The target is a bacterial protein annotated as a glutathione S-transferase-related transmembrane protein, and the sequence used here may be just one domain of it. The site consists of a short helical stretch, the loops around it and an arginine-rich patch on the neighbouring strands.

Target sequence: MADKPRAFNQTFRLTRLFHVPREQLFAAWTNPQALMRWFSPSSDYSTPSAEVDLRVGGRYRIEMKAADGSLYTARGLYREIRPPERLVFTWAWEGSRCGGRGLTEFYDTLVTLEFQTVPGGTELTLLHERFPTAEERDRHRTGWTGCLDRLAQVLGEQA

The starting design was a four-helix minibinder of 91 residues: DDELDEAEEEMLDEQAEVNPPEAFFEVVTRELAEMVEEAAGEGDEARAEALRKLLAGVQEKRERFASASPEEQRKIFRQAMRDVYVKIFRQ

Predicted structure:
């Protein structure tokens, strides 16, 4: 079919239902203590620190630790903050220790979260874009899927 | 070749200040070379050629960077980052 040049800007979208009000889910994404409880790609990781300056232009930094002791640090800037319905921030990995080595190490990608009240709770839509390759996009999709699974588990323990 | 918006220019300025240029040039030239091989292997010769031109330009800037003054090194590095961003991330 189409012979158009391939786009370099790779994107993915995840949609998940959480059984909590939007305000609670939004707080889980913006409160450092909450982030430290859930923000990991699997149960083999911990989150020893999270820093959040929740304002447009403010910075965040989240450090994750694998079971073998390897450290992975994500950081970025908030571009939009509209509680409780929308959050937009840039995303990049610090240094060369991240599994996300490659072009994204030097260029921020963009995460957009939308929180919509629906029957049964809140539907979260996560859009992550500006990846240079499908491989980097797919690695991040896998990692976010694990993070969202953990978030659902943590929120269920609090219920 | 397209104009970048203010937020994109600010991001590039921030990244140029915090990233070591040697790491940038090493990683980017390796990644671009791999992307060239992938595109050629898929039969996408237009993409492969566009990537080869980008890679050659980045390698030329890396060579000039090695012997430039600190002030010129910053300008060369910033321009290399912009070139890659425009071609890879802006489409």
């Amino acid at each position: 079919m189409a012979d158009k040049p391939r786009a370099f800007n790779q994107t993915f979208r995840l949609t998940r239902l959480f059984h909590v009000p939007r305000e609670q889910l939004f707080a889980a994404w913006t409160n450092p203590q909450a982030l430290m409880r859930w923000f990991s790609p699997s149960s083999d990781y911990s989150t020893p620190s999270a820093e959040v300056d929740l304002r447009v232009g403010g910075r965040y930094r989240i450090e994750m630790k694998a079971a073998d002791g390897s450290l992975y640090t994500a950081r970025g800037l908030y571009r939009e903050i509209r509680p409780p319905e929308r959050l937009v921030f840039t995303w990049a990995w610090e240094g060369s220790r991240c599994g996300g080595r490659g072009l994204t190490e030097f260029y921020d990608t963009l995460v957009t979260l939308e929180f919509q009240t629906v029957p049964g709770g809140t539907e979260l839509t996560l859009l992550h874009e500006r990846f240079p390759t499908a491989e980097e996009r797919d690695r991040h999709r896998t990692g976010w899927t694990g993070c969202l699974d953990r978030l659902a588990q943590v929120l269920g323990e609090q219920a | 070749d397209d104009e970048l918006d203010e937020a994109e220019e600010e991001m590039l300025d921030e990244q140029a200040e915090v990233n070591p240029p040697e790491a940038f040039f090493e990683v980017v030239t390796r990644e671009l070379a791999e992307m060239v091989e992938e595109a050629a292997g898929e039969g996408d010769e237009a993409r492969a050629e566009a990537l080869r031109k980008l890679l050659a330009g980045v390698q030329e800037k890396r060579e000039r960077f090695a012997s430039a003054s600190p002030e010129e090194q910053r300008k060369i590095f910033r321009q290399a980052m912009r070139d890659v961003y425009v071609k890879i991330f802006r489409q």

All structures and effects described here came from computation, and none was measured in an experiment. Each variant was made from the best design up to that point, called the parent, and compared with it.

The first variant changed Q to F at position 15, in the binder's first helix, and was predicted to bind less tightly than the parent. The glutamine had formed hydrogen bonds with target R75 and D108 while resting against F106. Phenylalanine cannot make those bonds, which may explain the loss, but the variant could not be placed reliably enough to read its contacts. Q15 stayed.

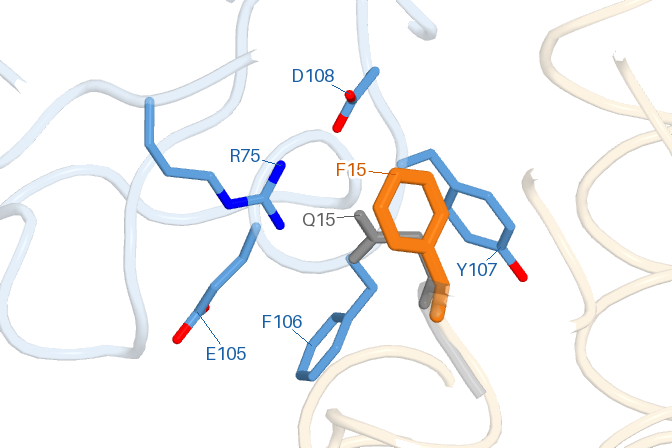
Q to F at position 15, with the old side chain in gray, the new one in orange, and target R75, F106, Y107 and D108 in blue. Each close-up shows one of several predicted models, with close polar atoms joined by dashes; the text follows the consensus of the predictions, so the two can differ.

Next came A to F at position 50, in the third helix, and the binder's predicted hold on the target grew tighter. Alanine had made no lasting contact, whereas the ring lay against P5 and F8 in the target's N-terminal loop. Binder M35 also reached F8. Covering this nonpolar patch apparently outweighed some packing lost along the fourth helix, and the variant became the parent.

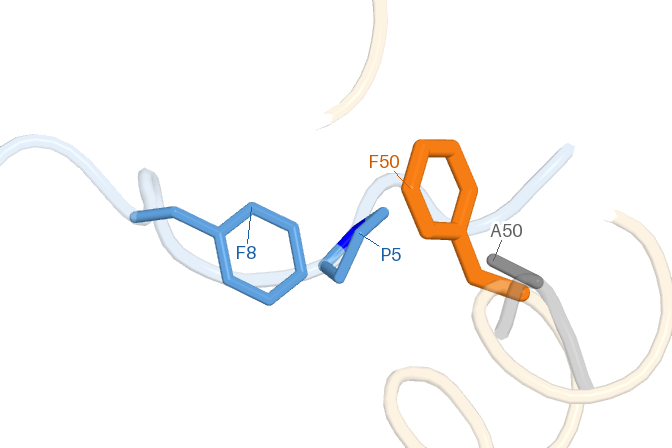
A to F at position 50, beside target P5 and F8.

Engineered into that parent, V to L at position 27 greatly loosened predicted binding. This second-helix valine had sat against target G102 and F106. Leucine touched L103 as well, but binder Q15 lost its hydrogen bond to target R75, and binder E42 and D44 lost their salt bridges to target R6. The longer side chain may have wedged the surfaces apart, and it was dropped.

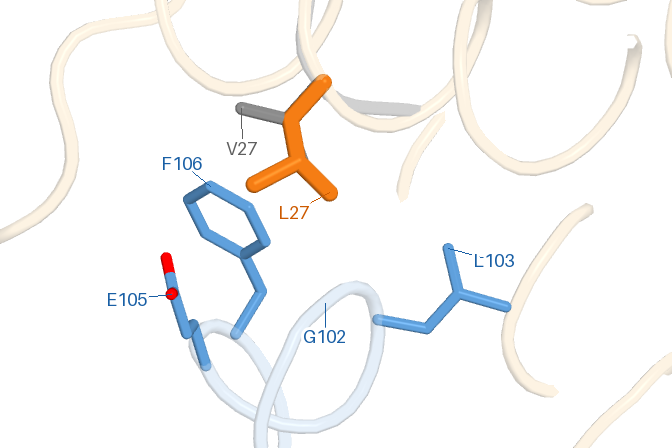
V to L at position 27, near target G102, L103 and F106, with the old binder overlaid on the new pose.

With F to Y at position 89, in the fourth helix, the modelled complex was far weaker than the parent's. The phenylalanine had nestled among target L103, Y107 and P132. No trustworthy arrangement emerged for the variant, so the cause is uncertain, though burying a hydroxyl without a partner is generally costly. F89 was retained.

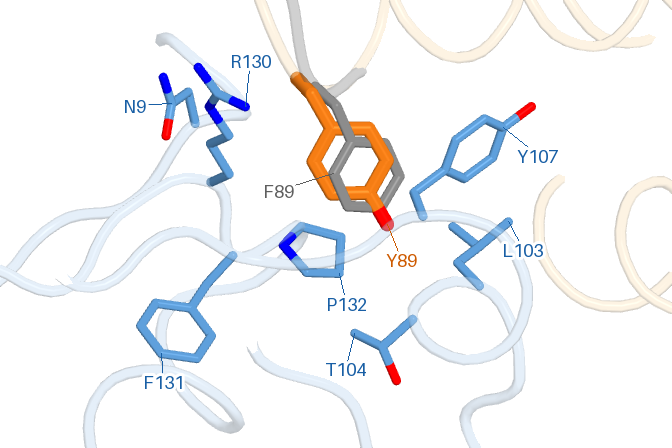
F to Y at position 89, among target L103, Y107, R130 and P132.

The change from A to E at position 7, in the first helix, gave a tighter computed hold. Alanine had only grazed target R79, while glutamate formed a salt bridge with it. Binder M11 slipped off target D108, and binder E31 came near the similarly charged target E136, but the new charge pair seems to have been worth more. E7 was carried forward.

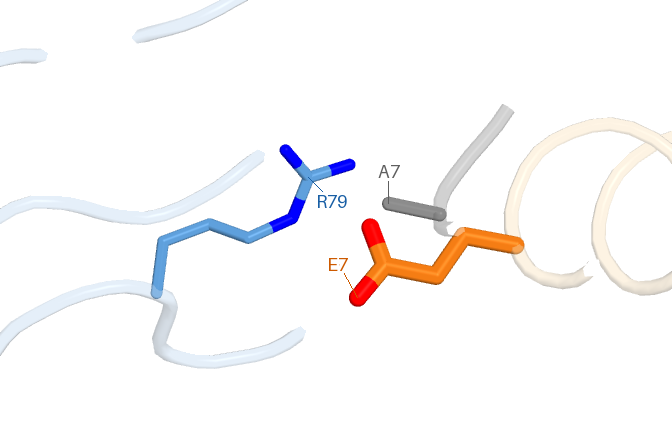
A to E at position 7, next to target R79.

Introducing N to M at position 19, in the loop after the first helix, sharply weakened predicted binding. Both side chains leaned on target F106, and the visible loss was a distant hydrogen bond between binder R47 and the backbone of target A7. The local contacts did not explain so large a drop. The parent kept N19.

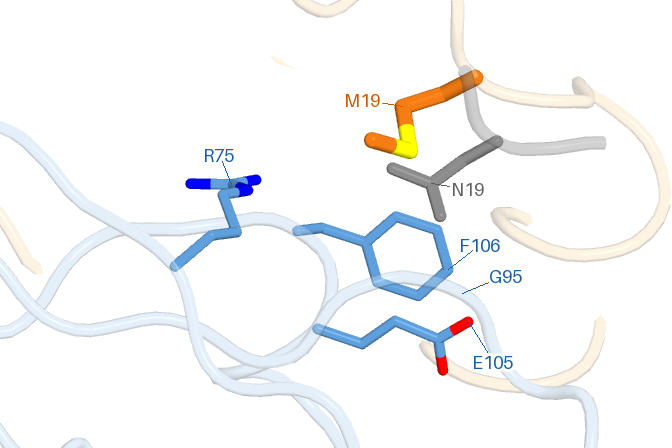
N to M at position 19, with target R75, G95, E105 and F106.

The variant with I to W at position 88, in the fourth helix, was expected to bind much less tightly than the parent. Tryptophan kept isoleucine's contacts with target F8 and P132 and added L103. Elsewhere, binder Q15 let go of target R75, and binder D44 and R47 lost their polar links to target R6. The bulky ring probably made room for itself at their expense, and it was not kept.

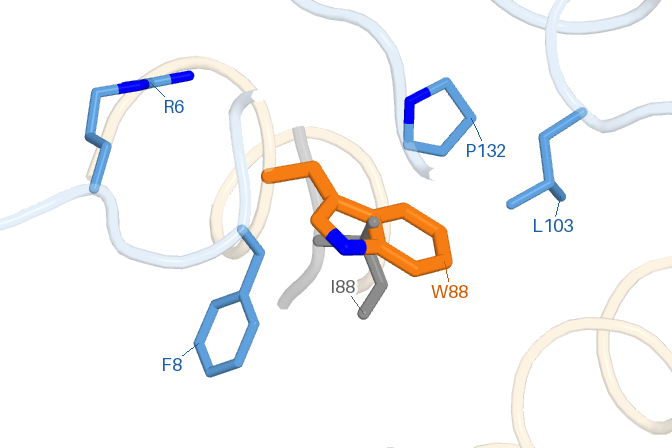
I to W at position 88, surrounded by target R6, F8, L103 and P132.

Back in the first helix, the change was Q to N at position 15, and the predicted hold tightened. In this parent, glutamine touched target F106 and hydrogen-bonded only to R75. Asparagine preserved those contacts and also bonded to D108 and the backbone of F106. Nearby, binder N19 gained a hydrogen bond to the backbone of target E105, and binder M11 returned to target D108. An amide shorter by one carbon seems to have let the helix settle more snugly. N15 joined the parent.

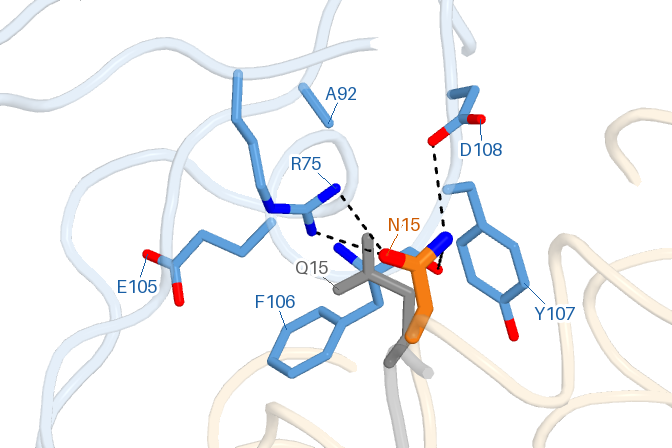
Q to N at position 15, facing target R75, E105, F106 and D108.

Built into the new parent, N to K at position 15 left predicted binding about the same. Lysine traded asparagine's hydrogen bonds for a salt bridge with target D108 and lay along F106 and Y107. Together with the phenylalanine and glutamine results, this suggests that the position rewards a polar group well placed to engage D108, whether neutral or positive. With no clear gain, N15 remained.

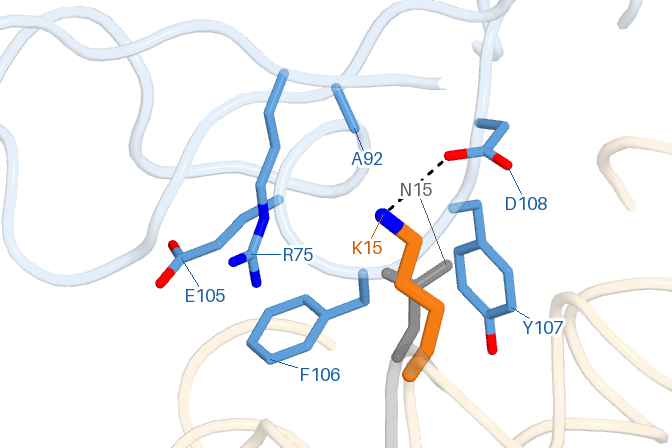
N to K at position 15, with target R75, F106, Y107 and D108.

The complex carrying F to G at position 50 was computed to be far weaker than the parent's. Without the ring, the position no longer touched target P5 or F8. The binder shifted on the target, and even its distant E7 lost the salt bridge to target R79. As with alanine, the likely problem was a lack of reach, and glycine may also have destabilized the helix. F50 stayed.

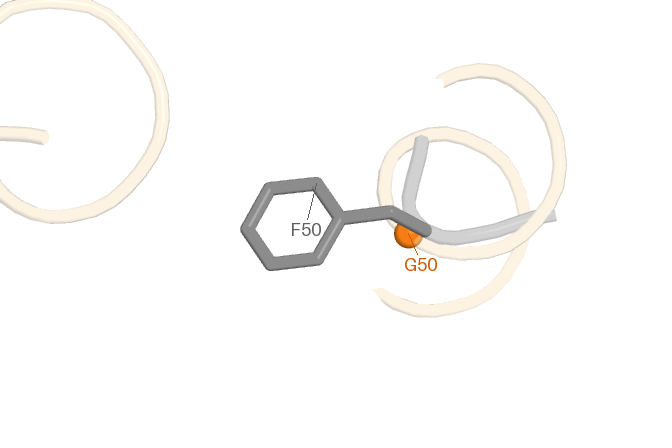
F to G at position 50, with the old binder overlaid on the new pose and no target residue near enough to draw.

After a change of F to M at position 24, in the second helix, the modelled hold was much looser. Methionine still met target F106 and Y107, but hydrogen bonds disappeared between binder N15 and target D108, and between binder N19 and the target's E105 backbone. A flat, rigid ring presumably braces against these aromatics better than a flexible chain does. The parent kept F24.

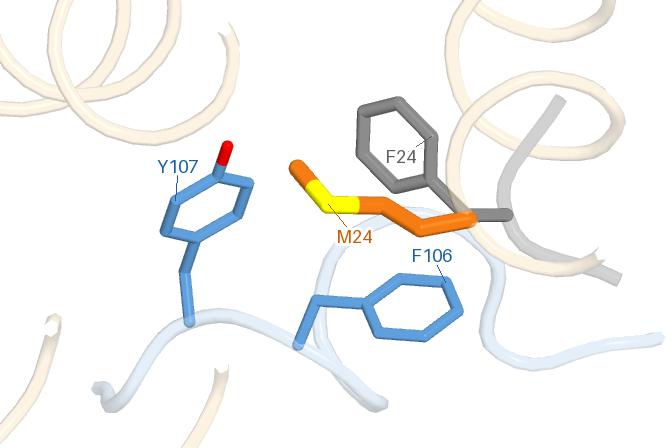
F to M at position 24, against target F106 and Y107.

Placed in the parent, E to V at position 7 greatly reduced predicted binding. Valine touched target L77 and R79 but could not replace glutamate's salt bridge. Other acidic residues in the first helix found new arginine partners, while binder N15 and N19 lost their bonds to the target backbone. The charge at position 7 may therefore help keep the helix in register, and E7 was retained.

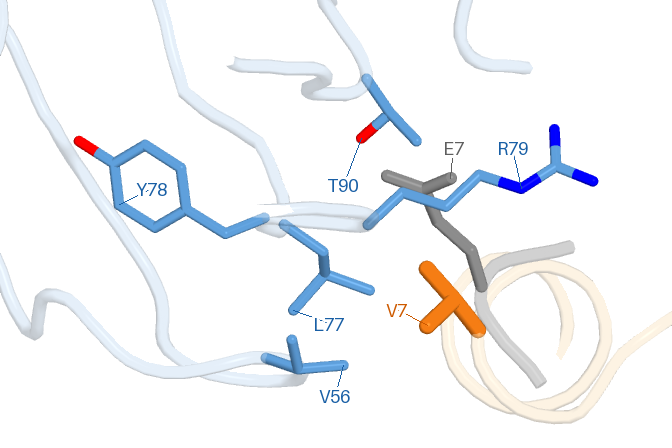
E to V at position 7, near target L77, Y78 and R79, with the old binder overlaid on the new pose.

The variant with E to L at position 31, in the second helix, was predicted to bind less tightly than the parent. Leucine covered target G102 and L103 as glutamate had, and it removed a negative charge from the vicinity of target E136. That would ordinarily help, so the contacts left this result unexplained. E31 stayed.

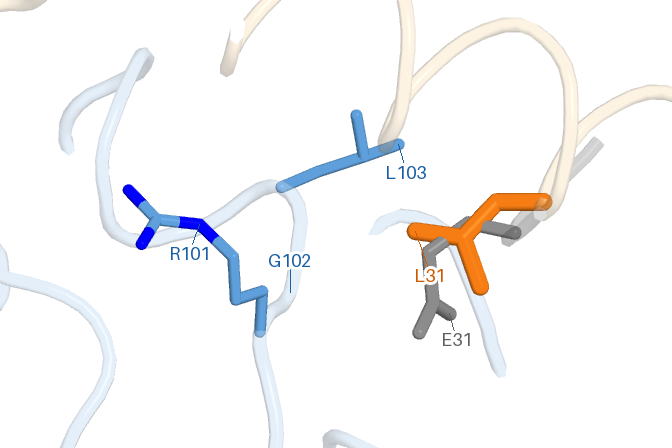
E to L at position 31, alongside target R101, G102 and L103.

A charge reversal, E to R at position 14 in the first helix, made the computed hold tighter. Glutamate had paired with target R59. Arginine instead formed a salt bridge with D108 and rested on L77. That combination apparently outweighed both its closeness to the positive target R75 and the loss of binder N15's bond to the target's F106 backbone. This variant became the parent.

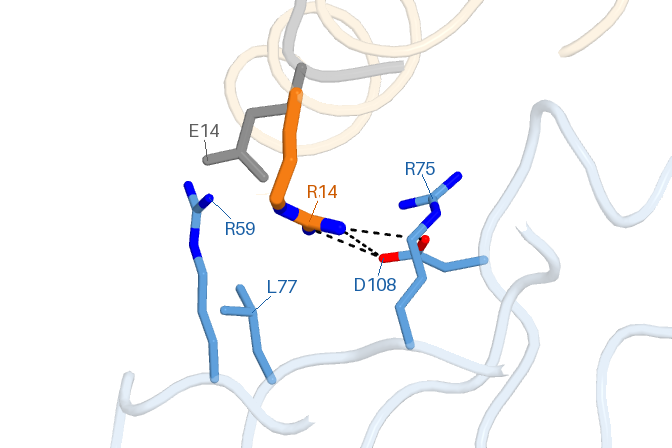
E to R at position 14, among target R59, R75, L77 and D108.

Engineered into this parent, N to V at position 19 severely loosened predicted binding. Valine maintained the contact with target F106 but gave up the hydrogen bond to the E105 backbone. Methionine had also fared badly here, before that bond appeared, so asparagine may additionally support the shape of the binder's loop. N19 was kept.

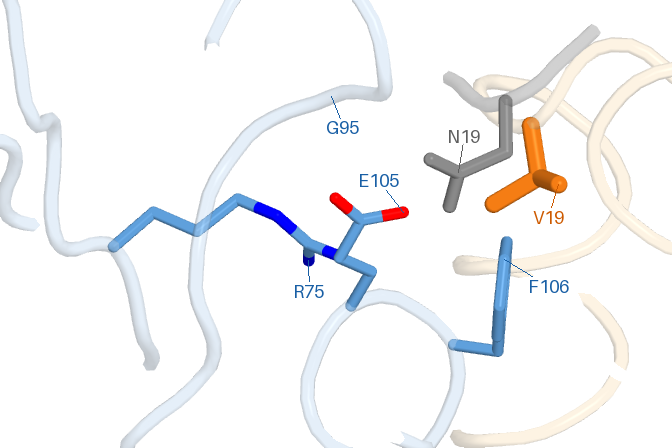
N to V at position 19, near target G95, E105 and F106.

With A to F at position 23, in the second helix, the modelled complex was about as tight as the parent's. Alanine had just brushed target F106, while phenylalanine spread across G95, E105 and F106, and binder N15 regained its bond to the target backbone. The contacts did not reveal why this brought no benefit. A23 remained.

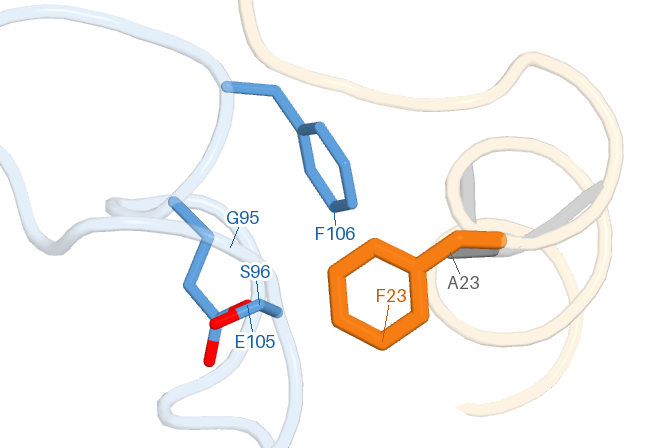
A to F at position 23, beside target G95, S96, E105 and F106.

The change from V to F at position 27 loosened the predicted hold. Valine had touched both G102 and F106 on the target, but the ring met only F106. Since leucine had also done worse, the space over the glycine probably suits a compact side chain. V27 stayed.

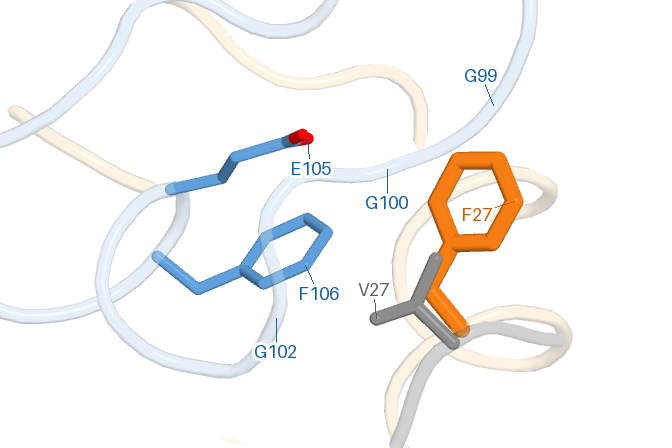
V to F at position 27, with target G99, G100, G102 and F106.

The best design overall combined A to E at position 7, E to R at position 14, Q to N at position 15 and A to F at position 50. It was predicted to bind far better than the starting design, and its interface was modelled with confidence.

Final sequence: DDELDEEEEEMLDRNAEVNPPEAFFEVVTRELAEMVEEAAGEGDEARAEFLRKLLAGVQEKRERFASASPEEQRKIFRQAMRDVYVKIFRQ

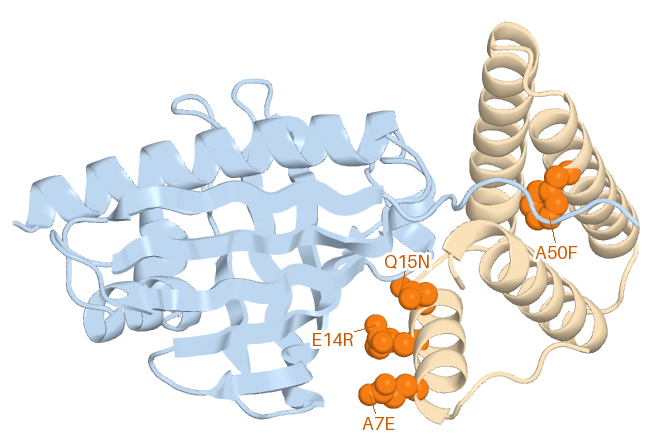
The whole final complex, with the target in pale blue, the binder in pale orange and the side chains that differ from the start as orange spheres.

Against this target, the predictions favor a closely fitted nonpolar core with well-matched polar groups beside it. In the core, that means phenylalanine at binder position 24 against target F106 and Y107, and at position 89 against target L103, Y107 and P132. It also means a compact valine at position 27, isoleucine at position 88, and a large nonpolar side chain such as phenylalanine at position 50 to reach target P5 and F8.

Along the binder's first helix and the following loop, they favor an acid at position 7 for target R79, arginine at position 14 for target D108 and L77, asparagine or lysine at position 15 to engage that same D108, and asparagine at position 19 beside the target's E105 backbone. They argue against nonpolar replacements at binder positions 7, 15, 19 and 31, extra bulk at 27 and 88, a hydroxyl at 89, and removing the rings at 24 and 50. Touching more of the target was not enough in itself, since a larger side chain could gain a neighbour while polar bonds broke elsewhere in the interface.